Designing a nanobody against a DUF2188 domain-containing protein

The target was a DUF2188 domain-containing protein from unclassified Bacteroidota: MSMRKFYTKKRGKSLASLAQQVEVAKFHVISGDSNWRVVSEGNVKAIKAFSTMEQAVTFAKVIAEKRTGEVVVHEDSGQIKDRITFTVAH

The starting nanobody, numbered sequentially along its chain: QVQLVESGGGLVQAGGSLRLSCAVSGRNLSRLVAGWFRQAPGKEREFVAGISSNGGDTYVADSAKGRFTISRDNAKNSVYLQMDSLKPEDTALYYCAAAAFFYGFYKLSGKFEPYWGQGTQVTVSS

This is the structural model for those sequences.
């Protein structure tokens, strides 16, 4: 049975339907004035600030893993540097 | 296309009240932070108030704290700003905005850039 379509990236209506039903928590790592911050999508405040991008990414991975979510890492320019997705595994 | 349309601005006496509305079409607000910014002539656009996607958290700028209240109605895909005890310094063009988040948004590009309305004028006379 192709139930793996529920958990694989993308195409076909069953994957799109499942993705729409399972809202992925997204955490963004963005540069601040002299620090790096983790921001949860849909929130108006940063969760926590760190001295380095690496520290912020490490923290974001921990919370995203617990939530089966995603980390989006932004360069200082705003462009996406990396995207780390935690999915349900069997 | 995503459109944000503000309404409810106008001329009001100092100490008076106004309620701004922002109707959003083309995108569901339920996953977005929504908020209000304002810009007075010759000044930078500044944050006024924001509300989390589920409405559980709100933030109001210090200059408006205790006087302005933000709310949202996701069933109507709308955001509101109740402005009480208005002062002449509140005179500005008020913009509705929606985004994935507001902190640091000015450094973002692509799908994470905020959506903006065209603004509604609030004028407070002394």
């Amino acid at each position: 049975m192709s139930m793996r379509k529920f958990y694989t990236k993308k195409r076909g209506k069953s994957l799109a339907s499942l993705a729409q039903q399972v809202e992925v928590a997204k955490f963004h790592v963005i540069s601040g004035d002299s620090n790096w911050r983790v921001v949860s999508e849909g929130n108006v405040k940063a969760i926590k600030a760190f001295s380095t991008m690496e520290q912020a990414v490490t923290f974001a991975k921990v919370i995203a893993e617990k939530r089966t979510g995603e980390v989006v890492v932004h360069e200082d320019s705003g462009q996406i540097k990396d995207r780390i997705t935690f999915t349900v595994a069997h | 296309q995503v459109q944000l349309v503000e309404s409810g601005g106008g001329l009001v006496q100092a100490g008076g009240s106004l309620r701004l509305s922002c109707a959003v079409s083309g995108r569901n607000l339920s996953r977005l932070v929504a908020g209000w910014f304002r810009q007075a002539p010759g000044k930078e656009r500044e944050f006024v108030a924001g509300i989390s996607s589920n409405g559980g958290d709100t933030y109001v700028a210090d200059s408006a704290k205790g006087r302005f209240t933000i709310s949202r109605d996701n069933a109507k895909n709308s955001v509101y700003l109740q402005m009480d005890s208005l002062k002449p310094e509140d005179t500005a063009l008020y913009y509705c905005a929606a985004a994935a988040f507001f902190y640091g948004f000015y450094k973002l590009s692509g799908k994470f850039e905020p959506y903006w309305g065209q603004g509604t004028q609030v004028t407070v006379s002394s």

All structures and binding effects here were computed, not measured, with outcomes judged by scoring predicted complexes.

1. Val33Ala in the nanobody's CDR1 and Tyr103Gln in CDR3 were together predicted to boost binding. Gln103 kept tyrosine's packing against target Ile30, Arg37, Val39 and Ala46, and its hydrogen bond to Arg37. Ala33 still touched target Gly42 but gave up Asn43 and Val44. Nanobody Ser52 and Asp57 picked up Asn43, perhaps because the smaller residues let CDR2 approach, while Lys107 lost its hydrogen bond to target Ser31. This became the baseline.

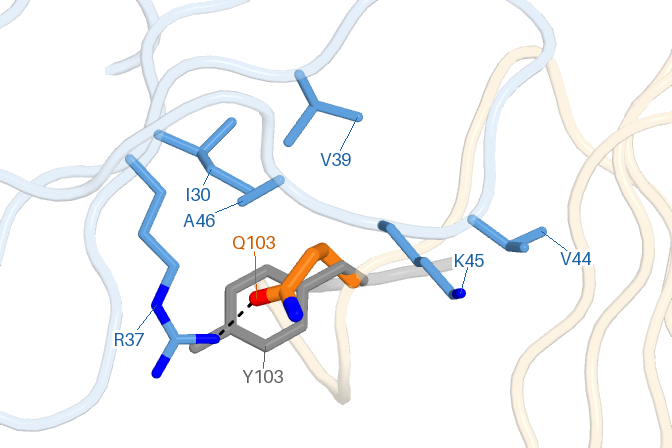
Tyr103Gln near target Ile30, Arg37 and Val39, with the old side chain gray, the new one orange and target residues blue. Here and below, any dashes link polar atoms that lie close in one sampled model; the text follows the consensus of the predictions, so the two can differ.

2. Phe101Asn and Gln103Asp, both in CDR3, were predicted to diminish binding sharply. The complex had no reliable arrangement. Phe101 had rested on the target's strand residues His28, Ile30 and Val39, a largely nonpolar patch that two short, polar side chains probably covered poorly.

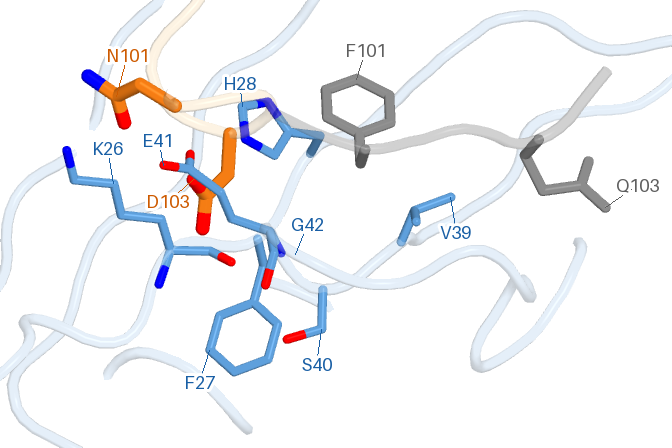
Phe101Asn and Gln103Asp overlaid on the earlier pose, near target His28, Val39 and Glu41.

3. Ala33Val with Gln103Phe was far inferior by the score, and its placement was uncertain. The starting design had accommodated both Val33 and an aromatic residue at 103. Suspicion therefore fell on phenylalanine's lack of a polar tip, which tyrosine and glutamine had each offered to target Arg37.

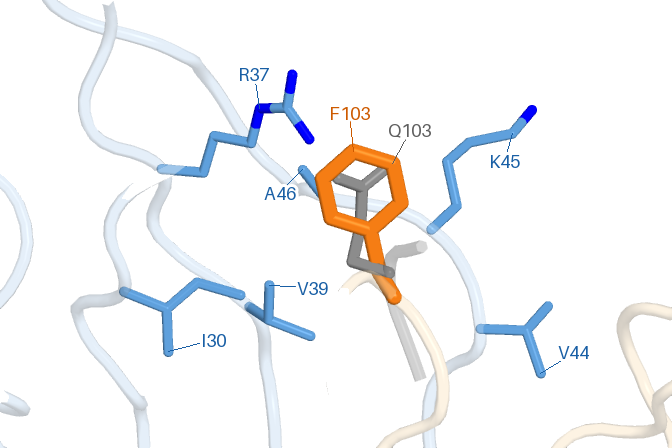
Gln103Phe beside target Ile30, Arg37 and Val39.

4. Pairing Phe101Val with Phe112Ser in CDR3 greatly diminished predicted binding. No dependable complex emerged. Phe112 had packed against target His28, Val72, His74 and Ile80, so both rings flanking His28 were removed at once, likely leaving too little bulk against the strands.

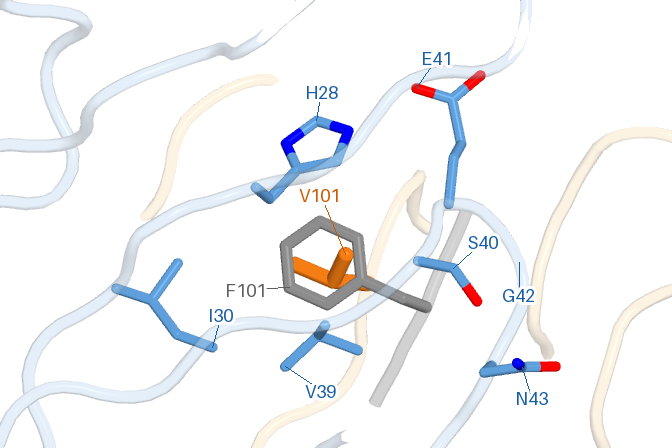
Phe101Val near target His28, Ile30 and Val39.

5. The CDR2 mutations Asp57Glu and Thr58Ser were inferior by the score. Asp57 had hydrogen-bonded to target Asn43, and Thr58's backbone to Lys45, whereas their replacements only grazed that loop. Nanobody Leu108 also lost contact with target His74. Even conservative swaps seemed able to loosen the fit.

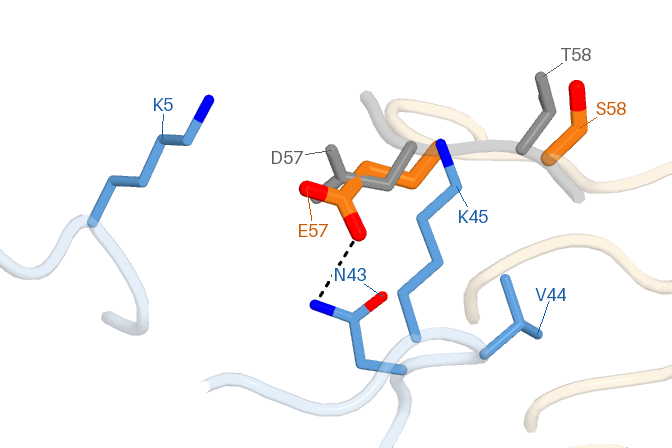
Asp57Glu and Thr58Ser beside target Asn43, Val44 and Lys45.

6. Ala33Ser and the CDR3 mutation Tyr106Glu were predicted to diminish binding. The model could not place this design with confidence. Tyr106 had lain across target Ile30, Ser31, Gly32 and Arg37, hydrogen-bonding to the arginine. Glutamate could complement that charge but lacked the ring's flat surface, while serine added polarity against target Gly42. Either might have been responsible.

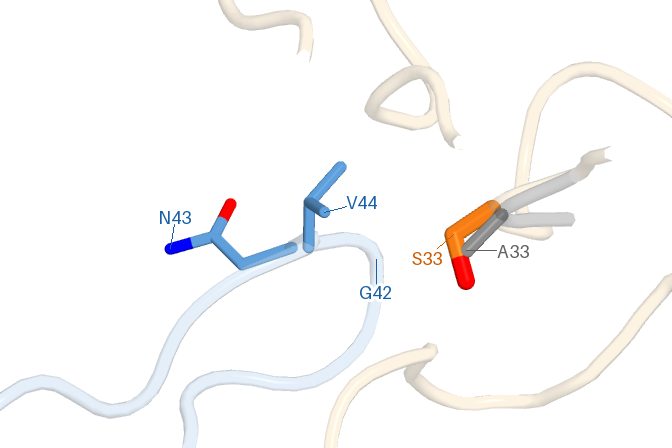
Ala33Ser next to target Gly42, Asn43 and Val44.

7. With Arg31Val in CDR1 and Phe101Gln, the design was much inferior by the score. Its docking was unresolved. Arg31 had only brushed target Glu23 in the baseline, so the likelier cost was exchanging the well-packed Phe101 ring for a flexible amide.

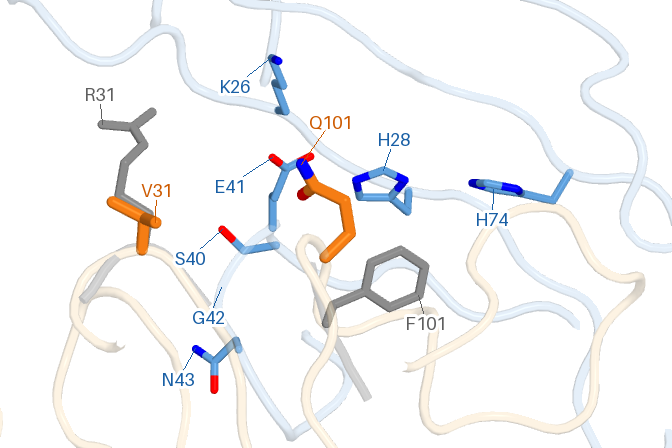
Phe101Gln and Arg31Val superimposed on the earlier pose, near target His28, Glu41 and His74.

8. Tyr106Asp plus Phe112Tyr was predicted to diminish binding severely. No trustworthy binding mode remained. Aspartate offered little to replace Tyr106's packing on target Ile30, and the new hydroxyl at 112 may have fitted badly near target Val72 and Ile80. The two effects could not be separated.

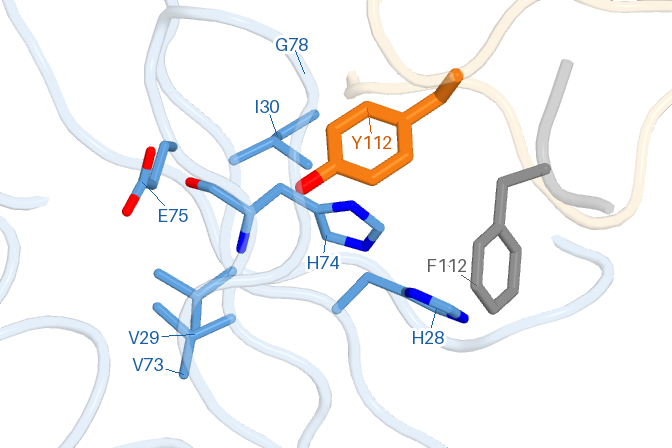
Phe112Tyr laid over the earlier pose, near target His28, Ile30 and His74.

9. Asp57Ser, together with Gly104Pro in CDR3, was superior by the score. Ser57 traded aspartate's hydrogen bond to target Asn43 for packing on Lys45. Gly104 had made no consistent contact, but Pro104's backbone hydrogen-bonded to target Arg37, and its ring may have steadied the loop. Nanobody Phe101 and Tyr106 gained contacts with target His74, and Gln103 bonded to the backbone of target Val44. Meanwhile, nanobody Phe102, Lys107 and Leu108 lost packing on target Val44, Ser77 and His74, respectively. Both mutations entered the baseline.

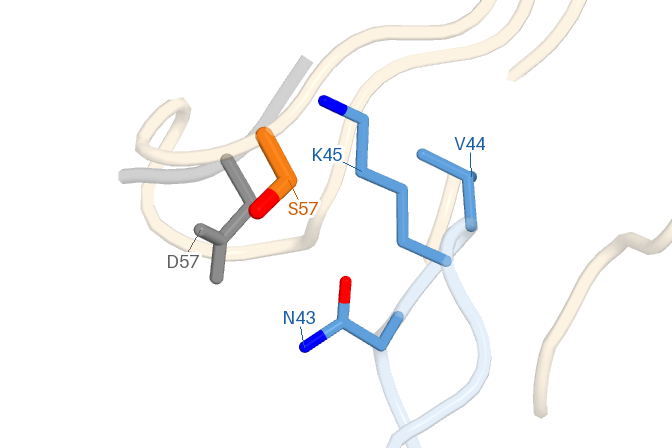
Asp57Ser alongside target Asn43, Val44 and Lys45.

10. Ala33His and the CDR3 mutation Ser109Leu brought a steep fall in predicted binding. The partners had no well-defined fit. Histidine may have been too bulky where alanine met target Gly42. Leucine also removed the hydroxyl from Ser109, which had hydrogen-bonded to the backbone of target Gly78, though the importance of that bond was unclear.

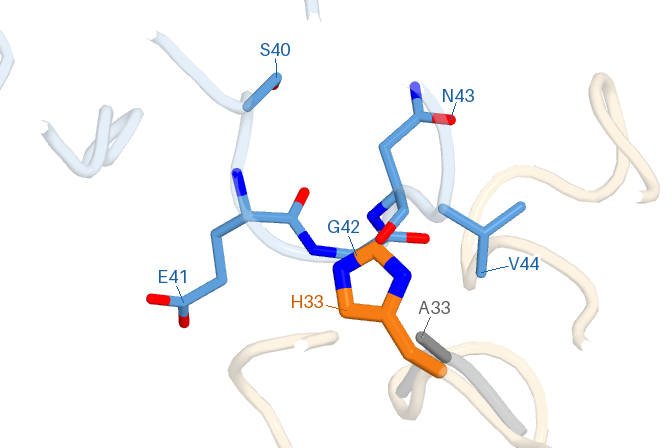
Ala33His placed on the earlier pose, facing target Glu41, Gly42 and Asn43.

11. Phe101Asp combined with Gln103Leu proved far inferior by the score, with no convincing orientation. The pair reversed the baseline's chemistry. It put a charge where a ring had covered target Ile30 and Val39, and a hydrocarbon where an amide had bonded to target Arg37 and the Val44 backbone. Both were plausible mismatches.

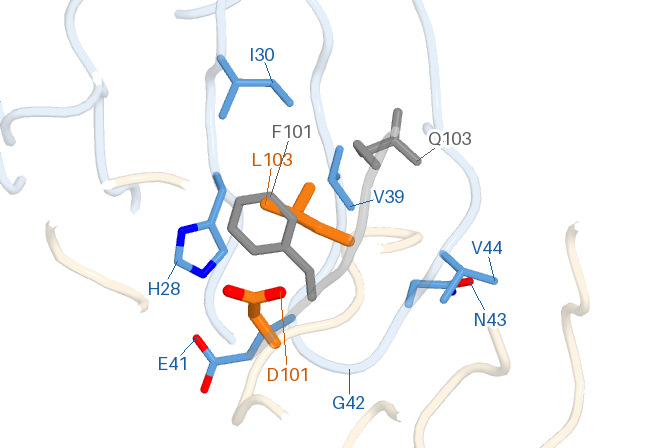
Gln103Leu and Phe101Asp overlaid on the earlier pose, near target His28, Ile30, Val39 and Val44.

12. Ser53Gln in CDR2 and Ala100His in CDR3 were expected to diminish binding greatly. The predicted geometry was unreliable. Both original residues had made backbone-to-backbone hydrogen bonds with target Gly42, and Ala100 had also packed on target Glu41. Such bonds need a close approach, which larger side chains probably obstructed.

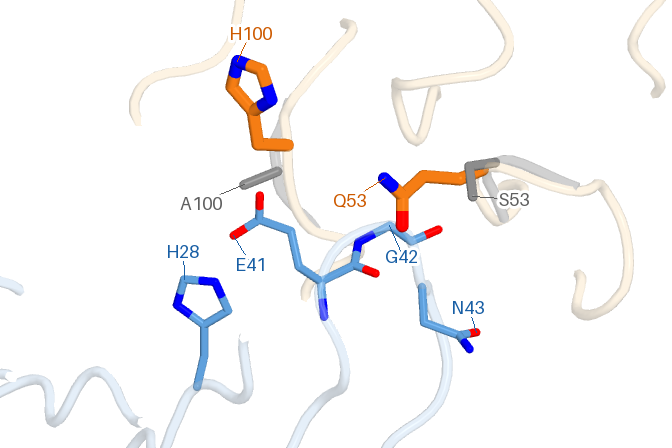
Ala100His and Ser53Gln superimposed on the earlier pose, around target Glu41, Gly42 and Asn43.

13. Ser109Lys and Phe112Trp were predicted to boost binding. Trp112 kept phenylalanine's contacts with target His28, Val72, His74 and Ile80. It also packed on target Gly78 and hydrogen-bonded to its backbone, presumably through the indole NH. Lys109 gave up serine's bond to that glycine and rested on target Ser77. Nanobody Thr58 regained its backbone bond to target Lys45, and Gln103 added packing on Lys45 and Ala46, while nanobody Ser57 and Tyr106 lost packing on target Lys45 and His74, respectively. The pair was carried forward.

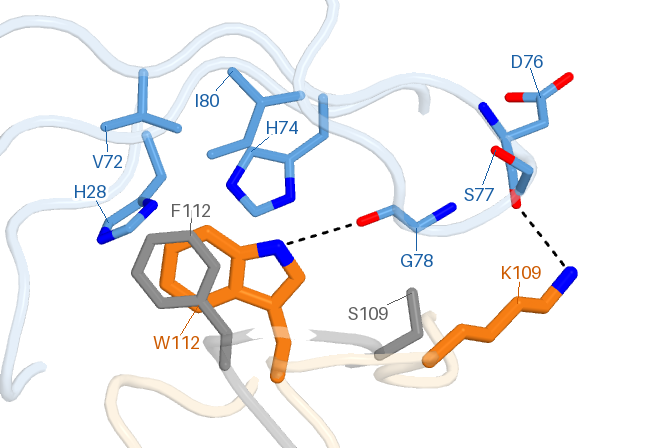
Phe112Trp and Ser109Lys among target His28, His74, Ser77, Gly78 and Ile80.

14. Ser52Ile in CDR2 with Gln103Asn was far inferior by the score. No clear docking position was found. Asparagine kept the amide but was a carbon shorter, perhaps too short to span target Arg37 and Val44. Isoleucine could also have crowded target Asn43, where Ser52 had packed.

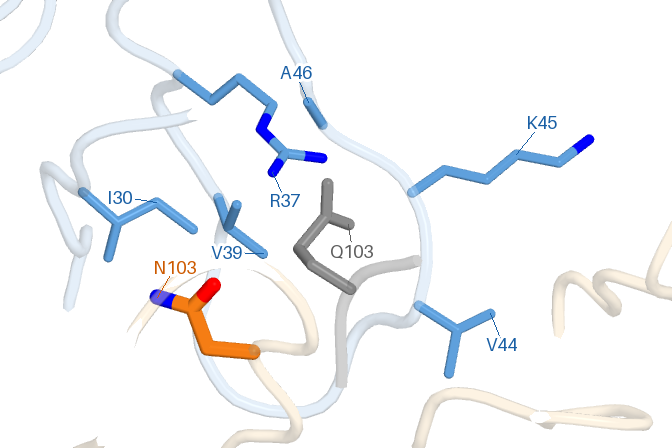
Gln103Asn laid over the earlier pose, near target Arg37, Val39 and Val44.

15. Gly50Ile in CDR2, paired with Ala100His, was predicted to diminish binding heavily. The complex was again poorly defined. Gly50 had lightly touched target Val44, and there may have been no room for a branched side chain. Histidine at 100 had now appeared in two inferior designs, consistent with crowding at target Glu41 and Gly42, although it was never tested alone.

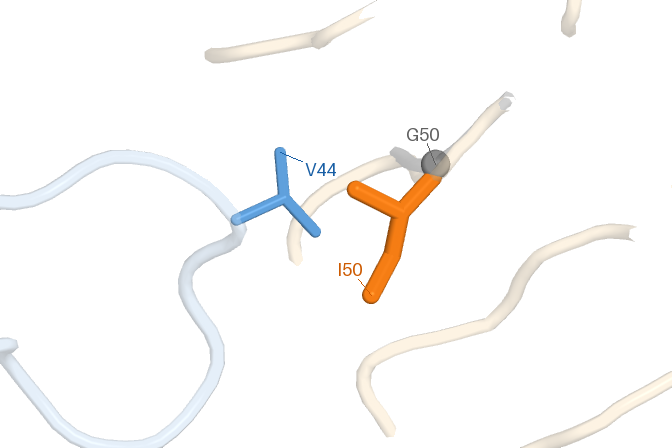
Gly50Ile placed on the earlier pose beside target Val44.

16. Ser57Arg and the CDR3 mutation Phe102Asn left the design much inferior by the score, without a credible pose. Ser57 had only skimmed target Asn43 and Val44, and Phe102 had bonded backbone to backbone with Asn43, which asparagine could also do in principle. These contacts did not explain the drop.

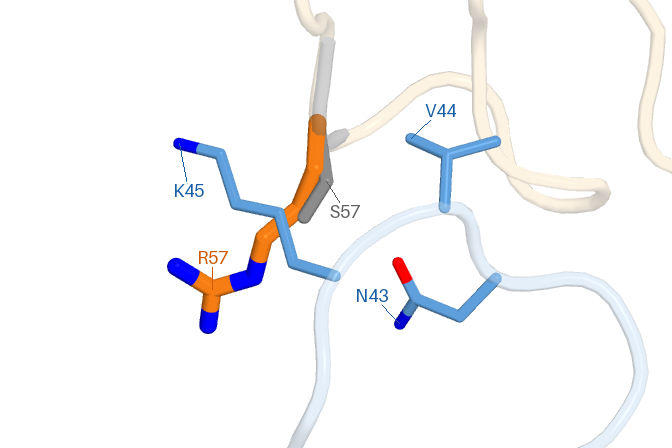
Ser57Arg overlaid on the earlier pose, near target Asn43, Val44 and Lys45.

17. Tyr106Leu and Trp112Asn were predicted to diminish binding markedly. The nanobody's position became uncertain. Leucine might have preserved Tyr106's remaining packing on target Ile30, but asparagine could hardly cover the surface that tryptophan had occupied from target His28 to Ile80, making it the stronger suspect.

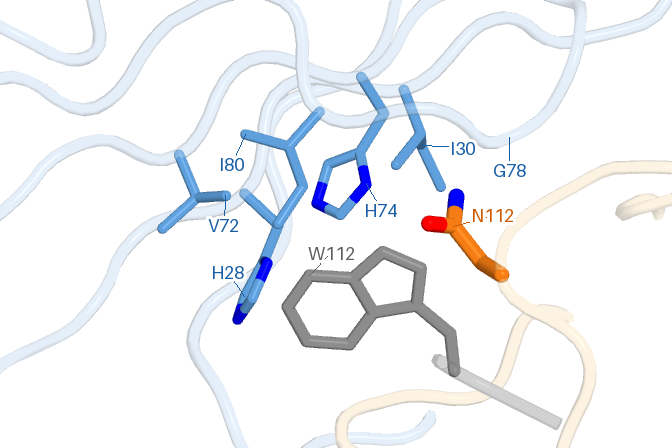
Trp112Asn near target His28, Val72, His74, Gly78 and Ile80.

Design 13 was the best overall, with a confidently modelled interface and a score far superior to the start. It carried Val33Ala, Asp57Ser, Tyr103Gln, Gly104Pro, Ser109Lys and Phe112Trp: QVQLVESGGGLVQAGGSLRLSCAVSGRNLSRLAAGWFRQAPGKEREFVAGISSNGGSTYVADSAKGRFTISRDNAKNSVYLQMDSLKPEDTALYYCAAAAFFQPFYKLKGKWEPYWGQGTQVTVSS

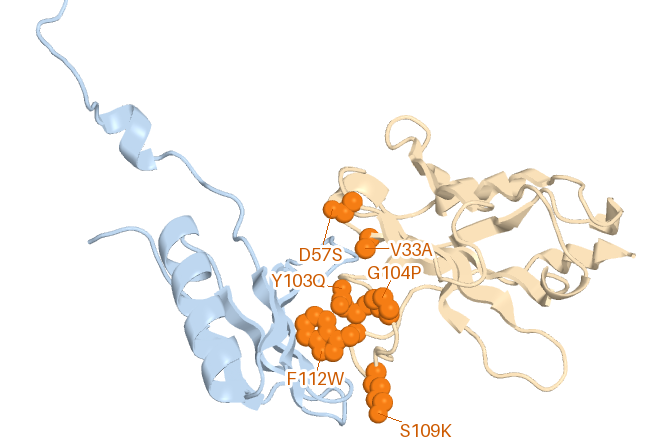
The final complex, with the target pale blue, the nanobody pale orange and side chains that differ from the start as orange spheres.

Because mutations came in pairs, the preferences of individual positions remain inferences. On the target's strands, the predictions favored large rings from CDR3: phenylalanine at 101 over His28, Ile30, Val39 and His74, and tryptophan at 112 against His28, Val72, His74 and Ile80, with a hydrogen bond to Gly78. Nanobody position 103 suited a long side chain with a polar tip, best seen with glutamine bridging target Arg37 and the Val44 backbone. Proline at 104 and tyrosine at 106 completed this face.

Along the target's loop from Glu41 to Lys45, the predictions favored close backbone hydrogen bonding from nanobody positions 53, 58, 100 and 102, with small residues at 33, 50, 52, 53, 57 and 100. They argued against adding bulk around that loop, replacing the rings at 101, 106 or 112 with smaller side chains, and making 103 either short or purely hydrophobic.